# Nanobody mutations against a 2Fe-2S ferredoxin-type domain-containing protein

Target, a 2Fe-2S ferredoxin-type domain-containing protein: MPKVVILKDGLRHEGEVRPNTNLVVRAGIKQFPFPHLRYSCGMGKCATCTCKVHQGAEHLAEPNWKEKKQLGERLEQGYRLACQLWINHDIEISQDDATAS

Starting nanobody, numbered sequentially along the chain: QVQLVESGGGLVQAGGSLRLSCAASGRSSSPYSMAWFRQAPGKEREFVAAVRRSGNTEYADSVKGRFTISRDNAKNTVFLQMNSLKPEDTAVYYCAASLYYLRYYREEKFKYWGQGTQVTVSS

All structures and binding outcomes here are computed predictions, not measurements.

## Candidate 1: Glu58Tyr/Tyr105Phe

Glu58Tyr in CDR2 and Tyr105Phe in CDR3 leave predicted affinity about the same, so the starting design remains the template. Neither position makes steady contact with the target, before or after. Elsewhere, binder Tyr32 gains hydrogen bonds to the target backbone at Ala57 and Leu60, while binder Tyr101 loses its packing against target Glu62, with no net benefit.

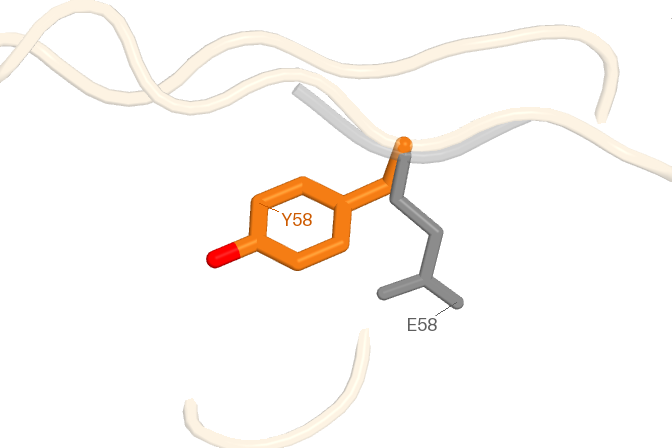
Glu58Tyr with the old binder laid onto the new pose, the old side chain gray and the new one orange; target residues, blue in close-ups, are too distant to be drawn. These views use one predicted model apiece and draw its polar contacts as dashes; the text follows the consensus of the predictions, so the two can differ.

## Candidate 2: Tyr100Leu/Leu102Thr

With Tyr100Leu/Leu102Thr in CDR3, predicted affinity falls. In the template, Tyr100 lies against target Ala57, Glu76, Gln77 and Gly78 and hydrogen-bonds to the backbone of target Val53, while Leu102 rests on target Glu76. The mutant cannot be placed reliably. Leucine may be a poor substitute for a flat ring, but the threonine could also be responsible.

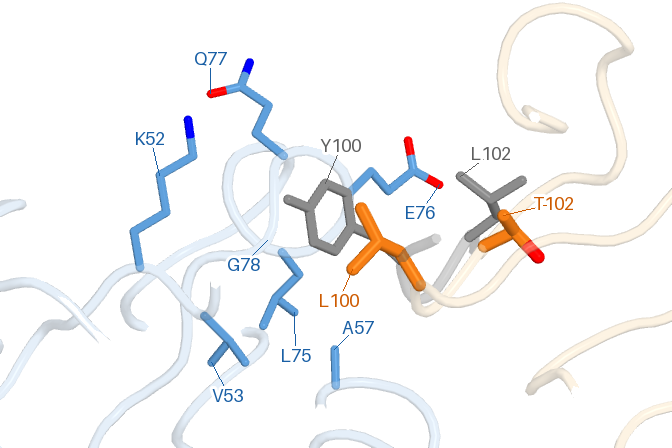
Tyr100Leu/Leu102Thr with target Val53, Ala57, Glu76, Gln77 and Gly78.

## Candidate 3: Asn56Lys/Leu102Tyr

Pairing Asn56Lys in CDR2 with Leu102Tyr makes the nanobody far less likely to bind, by the model, and leaves its pose uncertain. Binder Asn56 has no steady contact in the template, whereas Leu102 touches target Glu76. A bulky ring may not fit there, although the added lysine cannot be ruled out.

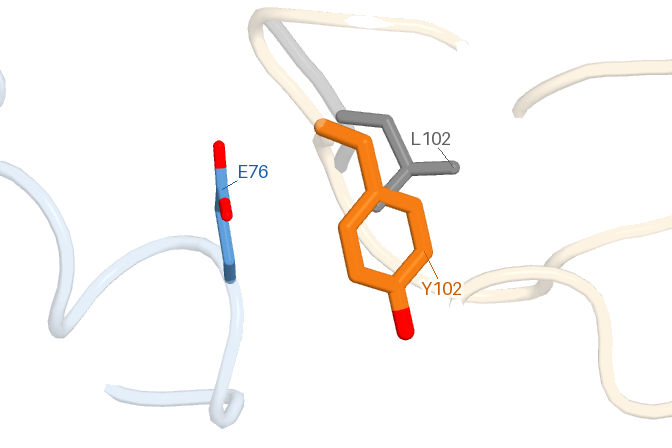
Leu102Tyr beside target Glu76.

## Candidate 4: Arg52Asn/Leu102Asn

Arg52Asn in CDR2, together with Leu102Asn, comes out about level in the prediction and is not kept. The salt bridge from binder Arg52 to target Glu62 disappears, but binder Tyr32 now hydrogen-bonds to that glutamate and Ser30 meets target Glu58, perhaps compensating. Asn102 preserves the contact with target Glu76, suggesting that this position need not be hydrophobic.

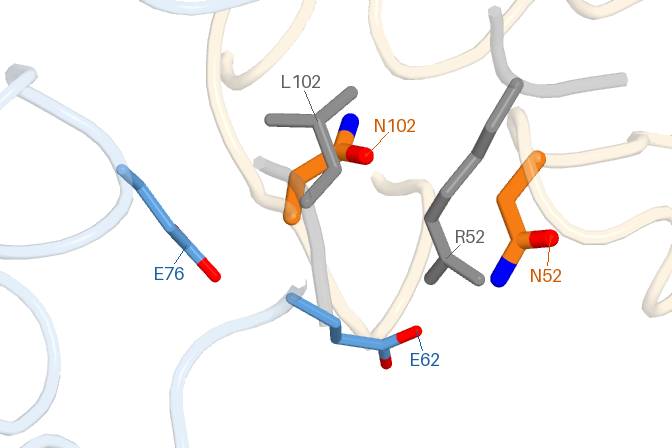
Arg52Asn/Leu102Asn with target Glu62 and Glu76.

## Candidate 5: Met34Thr/Tyr100Phe

Computed binding holds roughly steady with Met34Thr in CDR1 and Tyr100Phe, and the template stays. Position 34 makes no lasting target contact. Phe100 lacks the hydroxyl and loses the hydrogen bond to target Val53, yet keeps tyrosine's packing partners. The ring therefore seems more important than the hydroxyl, though a new hydrogen bond from binder Ser28 to target Glu58 may mask a cost.

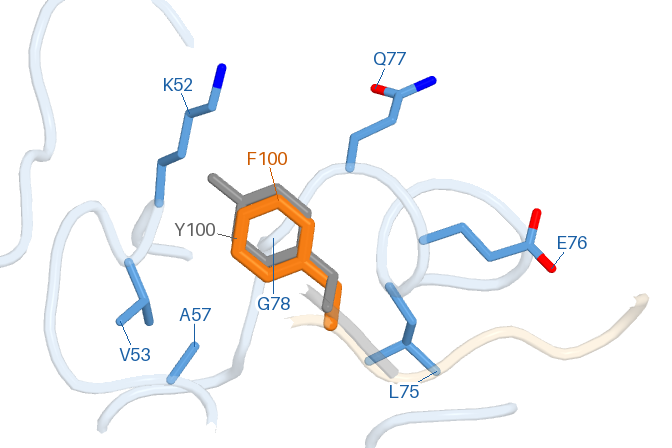
Tyr100Phe among target Val53, Ala57, Glu76, Gln77 and Gly78.

## Candidate 6: Leu102Val/Arg103Lys

Predicted affinity is far lower for the CDR3 pair Leu102Val/Arg103Lys. Both original residues engage target Glu76, Leu102 by packing and Arg103 through its own backbone, and no dependable complex emerges without them. Lysine retains the charge and could make the same backbone hydrogen bond, so the contacts alone do not explain so large a drop.

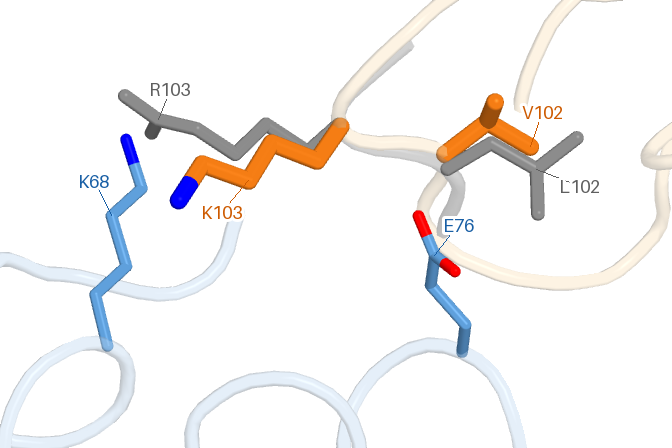
Leu102Val/Arg103Lys with target Lys68 and Glu76.

## Candidate 7: Ser29Asn/Arg53Leu

Ser29Asn in CDR1 with Arg53Leu in CDR2 comes out behind in the prediction. Binder Ser29 only grazes target Glu58, whereas Asn29 settles against target His59. Binder Arg53 brushes both residues, and Leu53 only Glu58. These small shifts offer no clear reason for the loss.

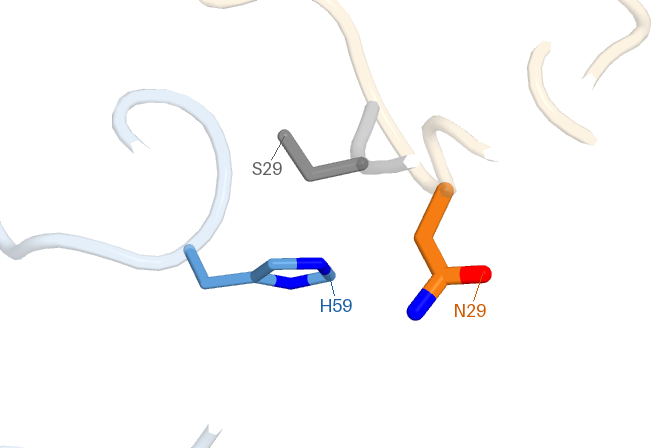
Ser29Asn near target His59, with the old binder laid onto the new pose.

## Candidate 8: Ser30Lys/Tyr101Gln

Computed binding goes down sharply with Ser30Lys in CDR1 and Tyr101Gln in CDR3. Template Ser30 hardly reaches target Glu58, but Tyr101 lies across target Glu62, Pro63 and Leu75. Proline and leucine offer a nonpolar surface that probably suits a ring better than a flexible amide. The mutant's placement is unresolved, and the lysine may contribute too.

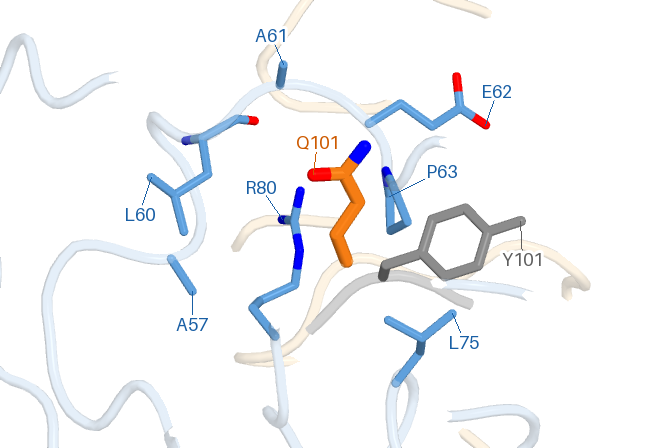
Tyr101Gln laid onto the template's pose, near target Glu62, Pro63 and Leu75.

## Candidate 9: Leu102Tyr/Arg103Leu

Leu102Tyr/Arg103Leu finishes far behind the template in the prediction. With no trustworthy pose, the fate of both residues' contacts with target Glu76 is unknown. Tyr102 again accompanies a large loss, now with a different partner, which strengthens the suspicion that it is too bulky.

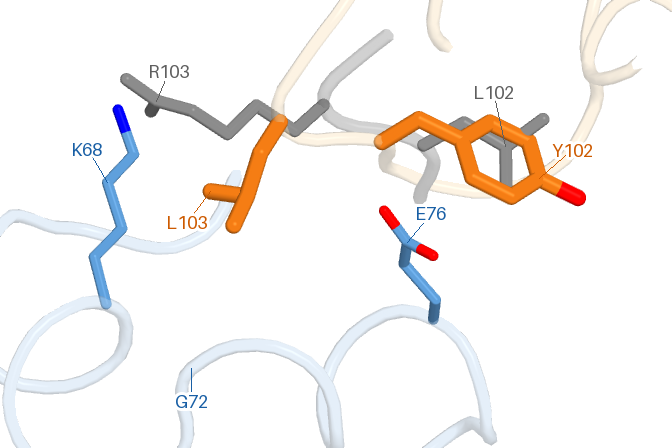
Leu102Tyr/Arg103Leu with target Lys68, Gly72 and Glu76.

## Candidate 10: Tyr100Glu/Tyr101Phe

Predicted affinity falls steeply with Tyr100Glu/Tyr101Phe, and the model finds no convincing arrangement. Phe101 retains a ring that could cover target Pro63 and Leu75. Glu100 is the likelier cause, since it removes an aromatic surface and introduces negative charge where the template meets target Glu76.

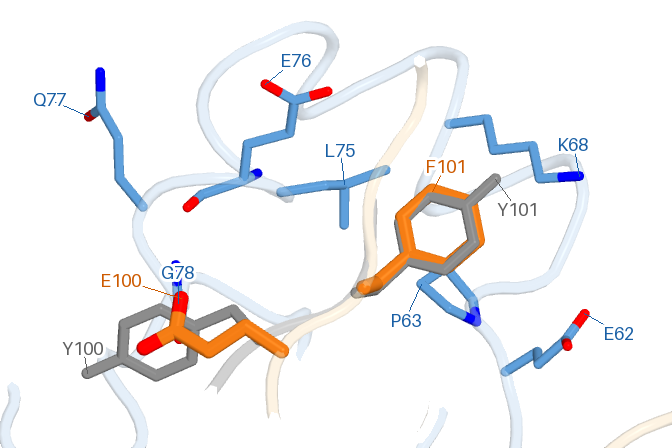
Tyr100Glu/Tyr101Phe with target Glu62, Pro63, Leu75, Glu76 and Gln77.

## Candidate 11: Ser29Asn/Tyr101Asp

By the model, Ser29Asn/Tyr101Asp is much less likely to bind. Its pose is uncertain, but a short aspartate would cover little of target Pro63 and Leu75 and could repel target Glu62. That seems more serious than disturbing binder Ser29's faint contact with target Glu58, although Asn29 also appears in an earlier loss.

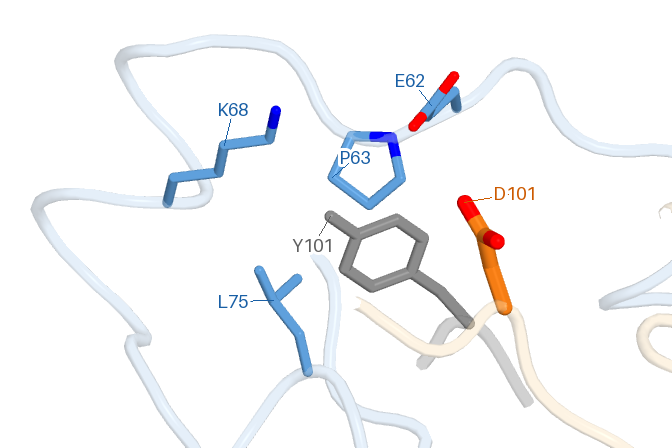
Tyr101Asp laid onto the template's pose, with target Glu62, Pro63, Lys68 and Leu75.

## Candidate 12: Leu99Met/Tyr101Trp

With Leu99Met/Tyr101Trp in CDR3, predicted affinity rises, and this candidate becomes the template. Trp101 keeps the contacts with target Glu62, Pro63 and Leu75 and extends to Lys68. Met99 lies against target Glu58, whereas leucine only skims Ala57. Binder Tyr32 also gains a hydrogen bond to the backbone of target Leu60. Broader coverage by the indole and the flexible methionine plausibly helps, though their contributions cannot be separated.

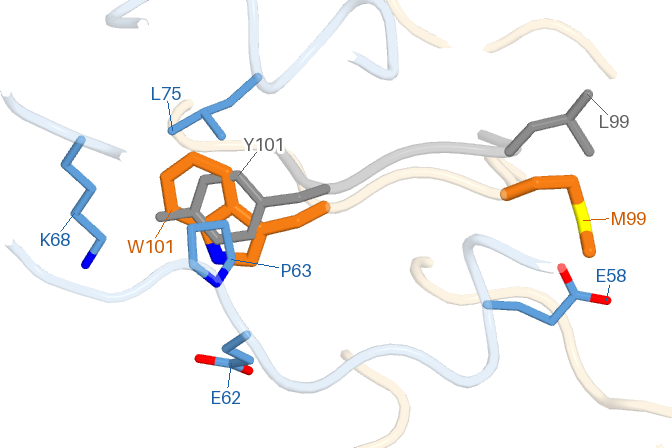
Leu99Met/Tyr101Trp with target Glu58, Glu62, Pro63, Lys68 and Leu75.

## Candidate 13: Arg27Lys/Ser29Leu

The CDR1 pair Arg27Lys/Ser29Leu sends computed binding far down. In the new template, target Glu58 forms a salt bridge with binder Arg27 and a hydrogen bond with Ser29. The mutant has no reliable pose. Lysine keeps the charge, so suspicion falls more on leucine, which replaces a small polar side chain with nonpolar bulk.

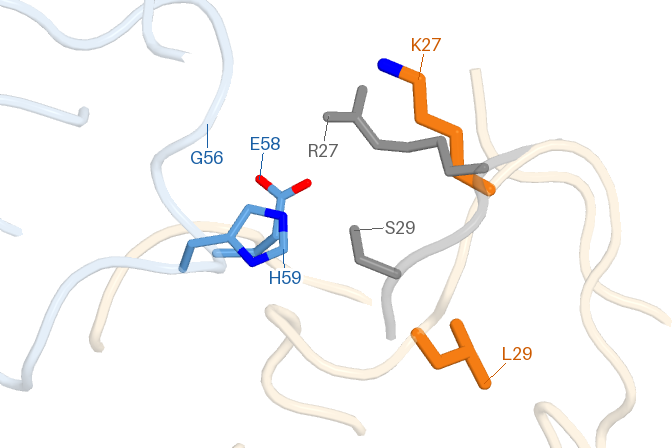
Arg27Lys/Ser29Leu laid onto the template's pose, near target Gly56, Glu58 and His59.

## Candidate 14: Tyr32Lys/Ser54Tyr

Predicted affinity is lower with Tyr32Lys in CDR1 and Ser54Tyr in CDR2. Binder Tyr32 contacts target Ala57, Glu58 and Glu62 and hydrogen-bonds to the backbone from Leu60 to Glu62. Lys32 retains only the Glu58 and Leu60 interactions, so positive charge apparently does not replace the ring's fit. Tyr54 loses serine's hydrogen bond to target Glu62, and binder Arg27 and Ser29 lose their bonds to target Glu58.

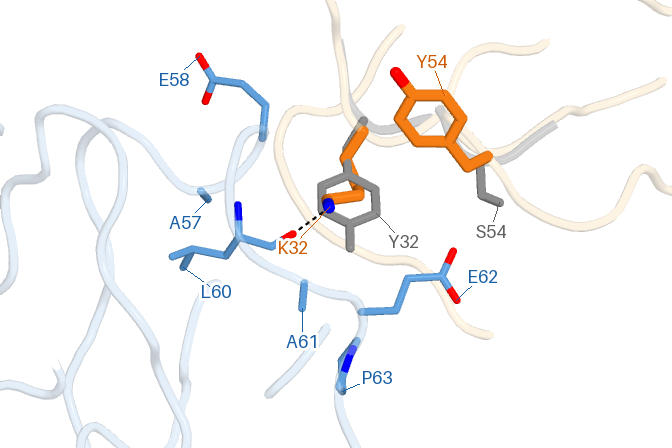
Tyr32Lys/Ser54Tyr with target Ala57, Glu58, Leu60, Ala61 and Glu62.

## Candidate 15: Leu102Ile/Lys109Arg

The prediction puts Leu102Ile/Lys109Arg, both in CDR3, behind the template. Arg109 keeps lysine's packing and salt bridge with target Glu76 and adds a bridge to Glu73, but Ile102 almost loses touch with Glu76. Isoleucine, valine and threonine all branch next to the backbone, and all accompany losses at position 102. That shape may fit poorly, though none is tested alone.

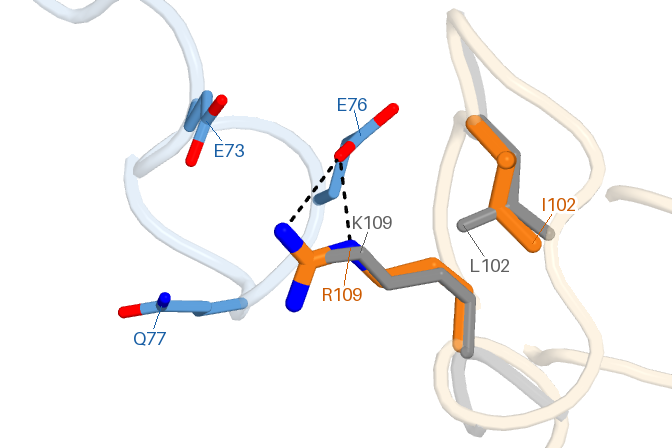
Leu102Ile/Lys109Arg with target Glu73, Glu76 and Gln77.

## Candidate 16: Arg27Ser/Arg53Tyr

Arg27Ser in CDR1 with Arg53Tyr in CDR2 comes out far ahead in the prediction and becomes the template. Tyr53 rests against target Glu58 and His59, which arginine only brushes. Ser27 gives up the salt bridge to target Glu58, and neighbouring contacts rearrange. Binder Ser29 switches its hydrogen bond from target Glu58 to the Gly56 backbone, while binder Ser30 lies against Glu58 and bonds to it through its own backbone. Binder Tyr32 loses packing, and Ser54 a hydrogen bond, with target Glu62. A closer fit around Glu58 seems to outweigh these losses, but neither mutation can take sole credit.

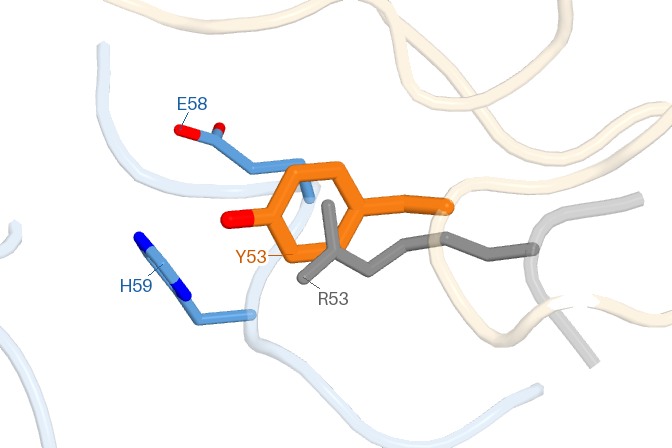
Arg53Tyr beside target Glu58 and His59.

## Candidate 17: Arg52Tyr/Lys109Glu

Computed binding goes down heavily with Arg52Tyr/Lys109Glu. Tyr52 still touches target Glu62 but cannot form arginine's salt bridge. Glu109 replaces the bridge to target Glu76 with a nearby like charge. Because candidate 4 tolerates losing Arg52, this repulsion is the likelier cause, although that comparison involves an earlier template.

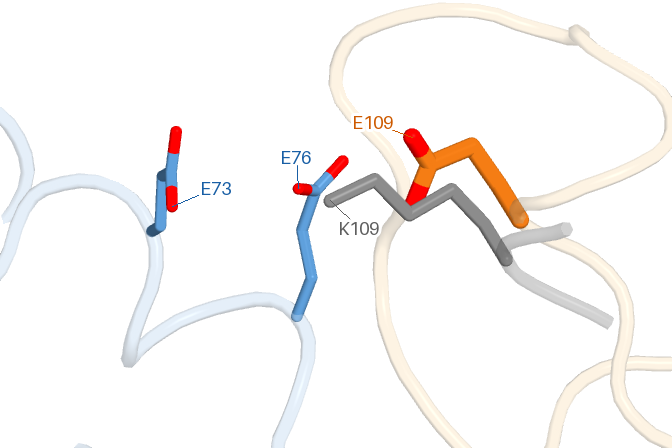
Lys109Glu with target Glu73 and Glu76.

## Final design and what the target wants

The best design is candidate 16, carrying Arg27Ser/Arg53Tyr/Leu99Met/Tyr101Trp. Its predicted affinity is far higher than the starting design's, and its interface is modelled with confidence.

Final sequence: QVQLVESGGGLVQAGGSLRLSCAASGSSSSPYSMAWFRQAPGKEREFVAAVRYSGNTEYADSVKGRFTISRDNAKNTVFLQMNSLKPEDTAVYYCAASMYWLRYYREEKFKYWGQGTQVTVSS

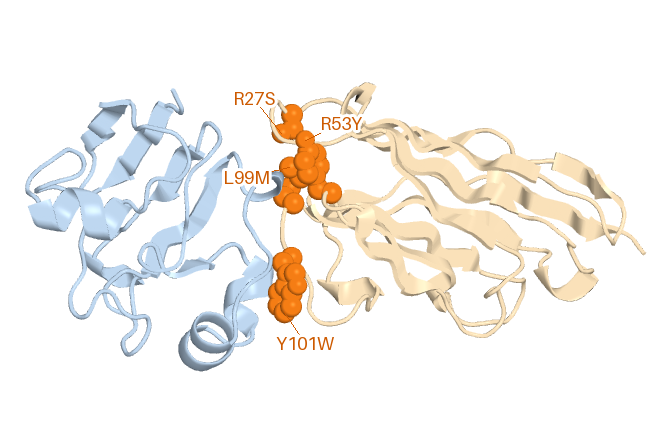
The final complex, with the target pale blue, the binder pale orange and side chains that differ from the start as orange spheres.

The predictions favor aromatic rings at binder positions 100 and 101: tyrosine or phenylalanine against target Ala57 and Glu76 to Gly78, then tryptophan across Pro63, Lys68 and Leu75. Target Glu76 is best served by leucine, or possibly asparagine, at binder 102, the backbone of Arg103 and a positive charge at 109.

Around target Glu58, the predictions favor binder tyrosines at 32 and 53 and small polar serines at 28 to 30, with Ser27 and Met99 carried alongside. Binder Arg52 and Asn56 engage target Glu62, though the arginine's salt bridge appears dispensable in the starting design.

The model disfavors acidic residues at binder 100, 101 and 109, loss of the rings at 32, 100 and 101, larger residues at 29, and aromatic or beta-branched side chains at 102. Because every mutation is tested in a pair, these preferences remain inferences. Despite this site's acidity, close packing appears to do more for predicted affinity than extra salt bridges.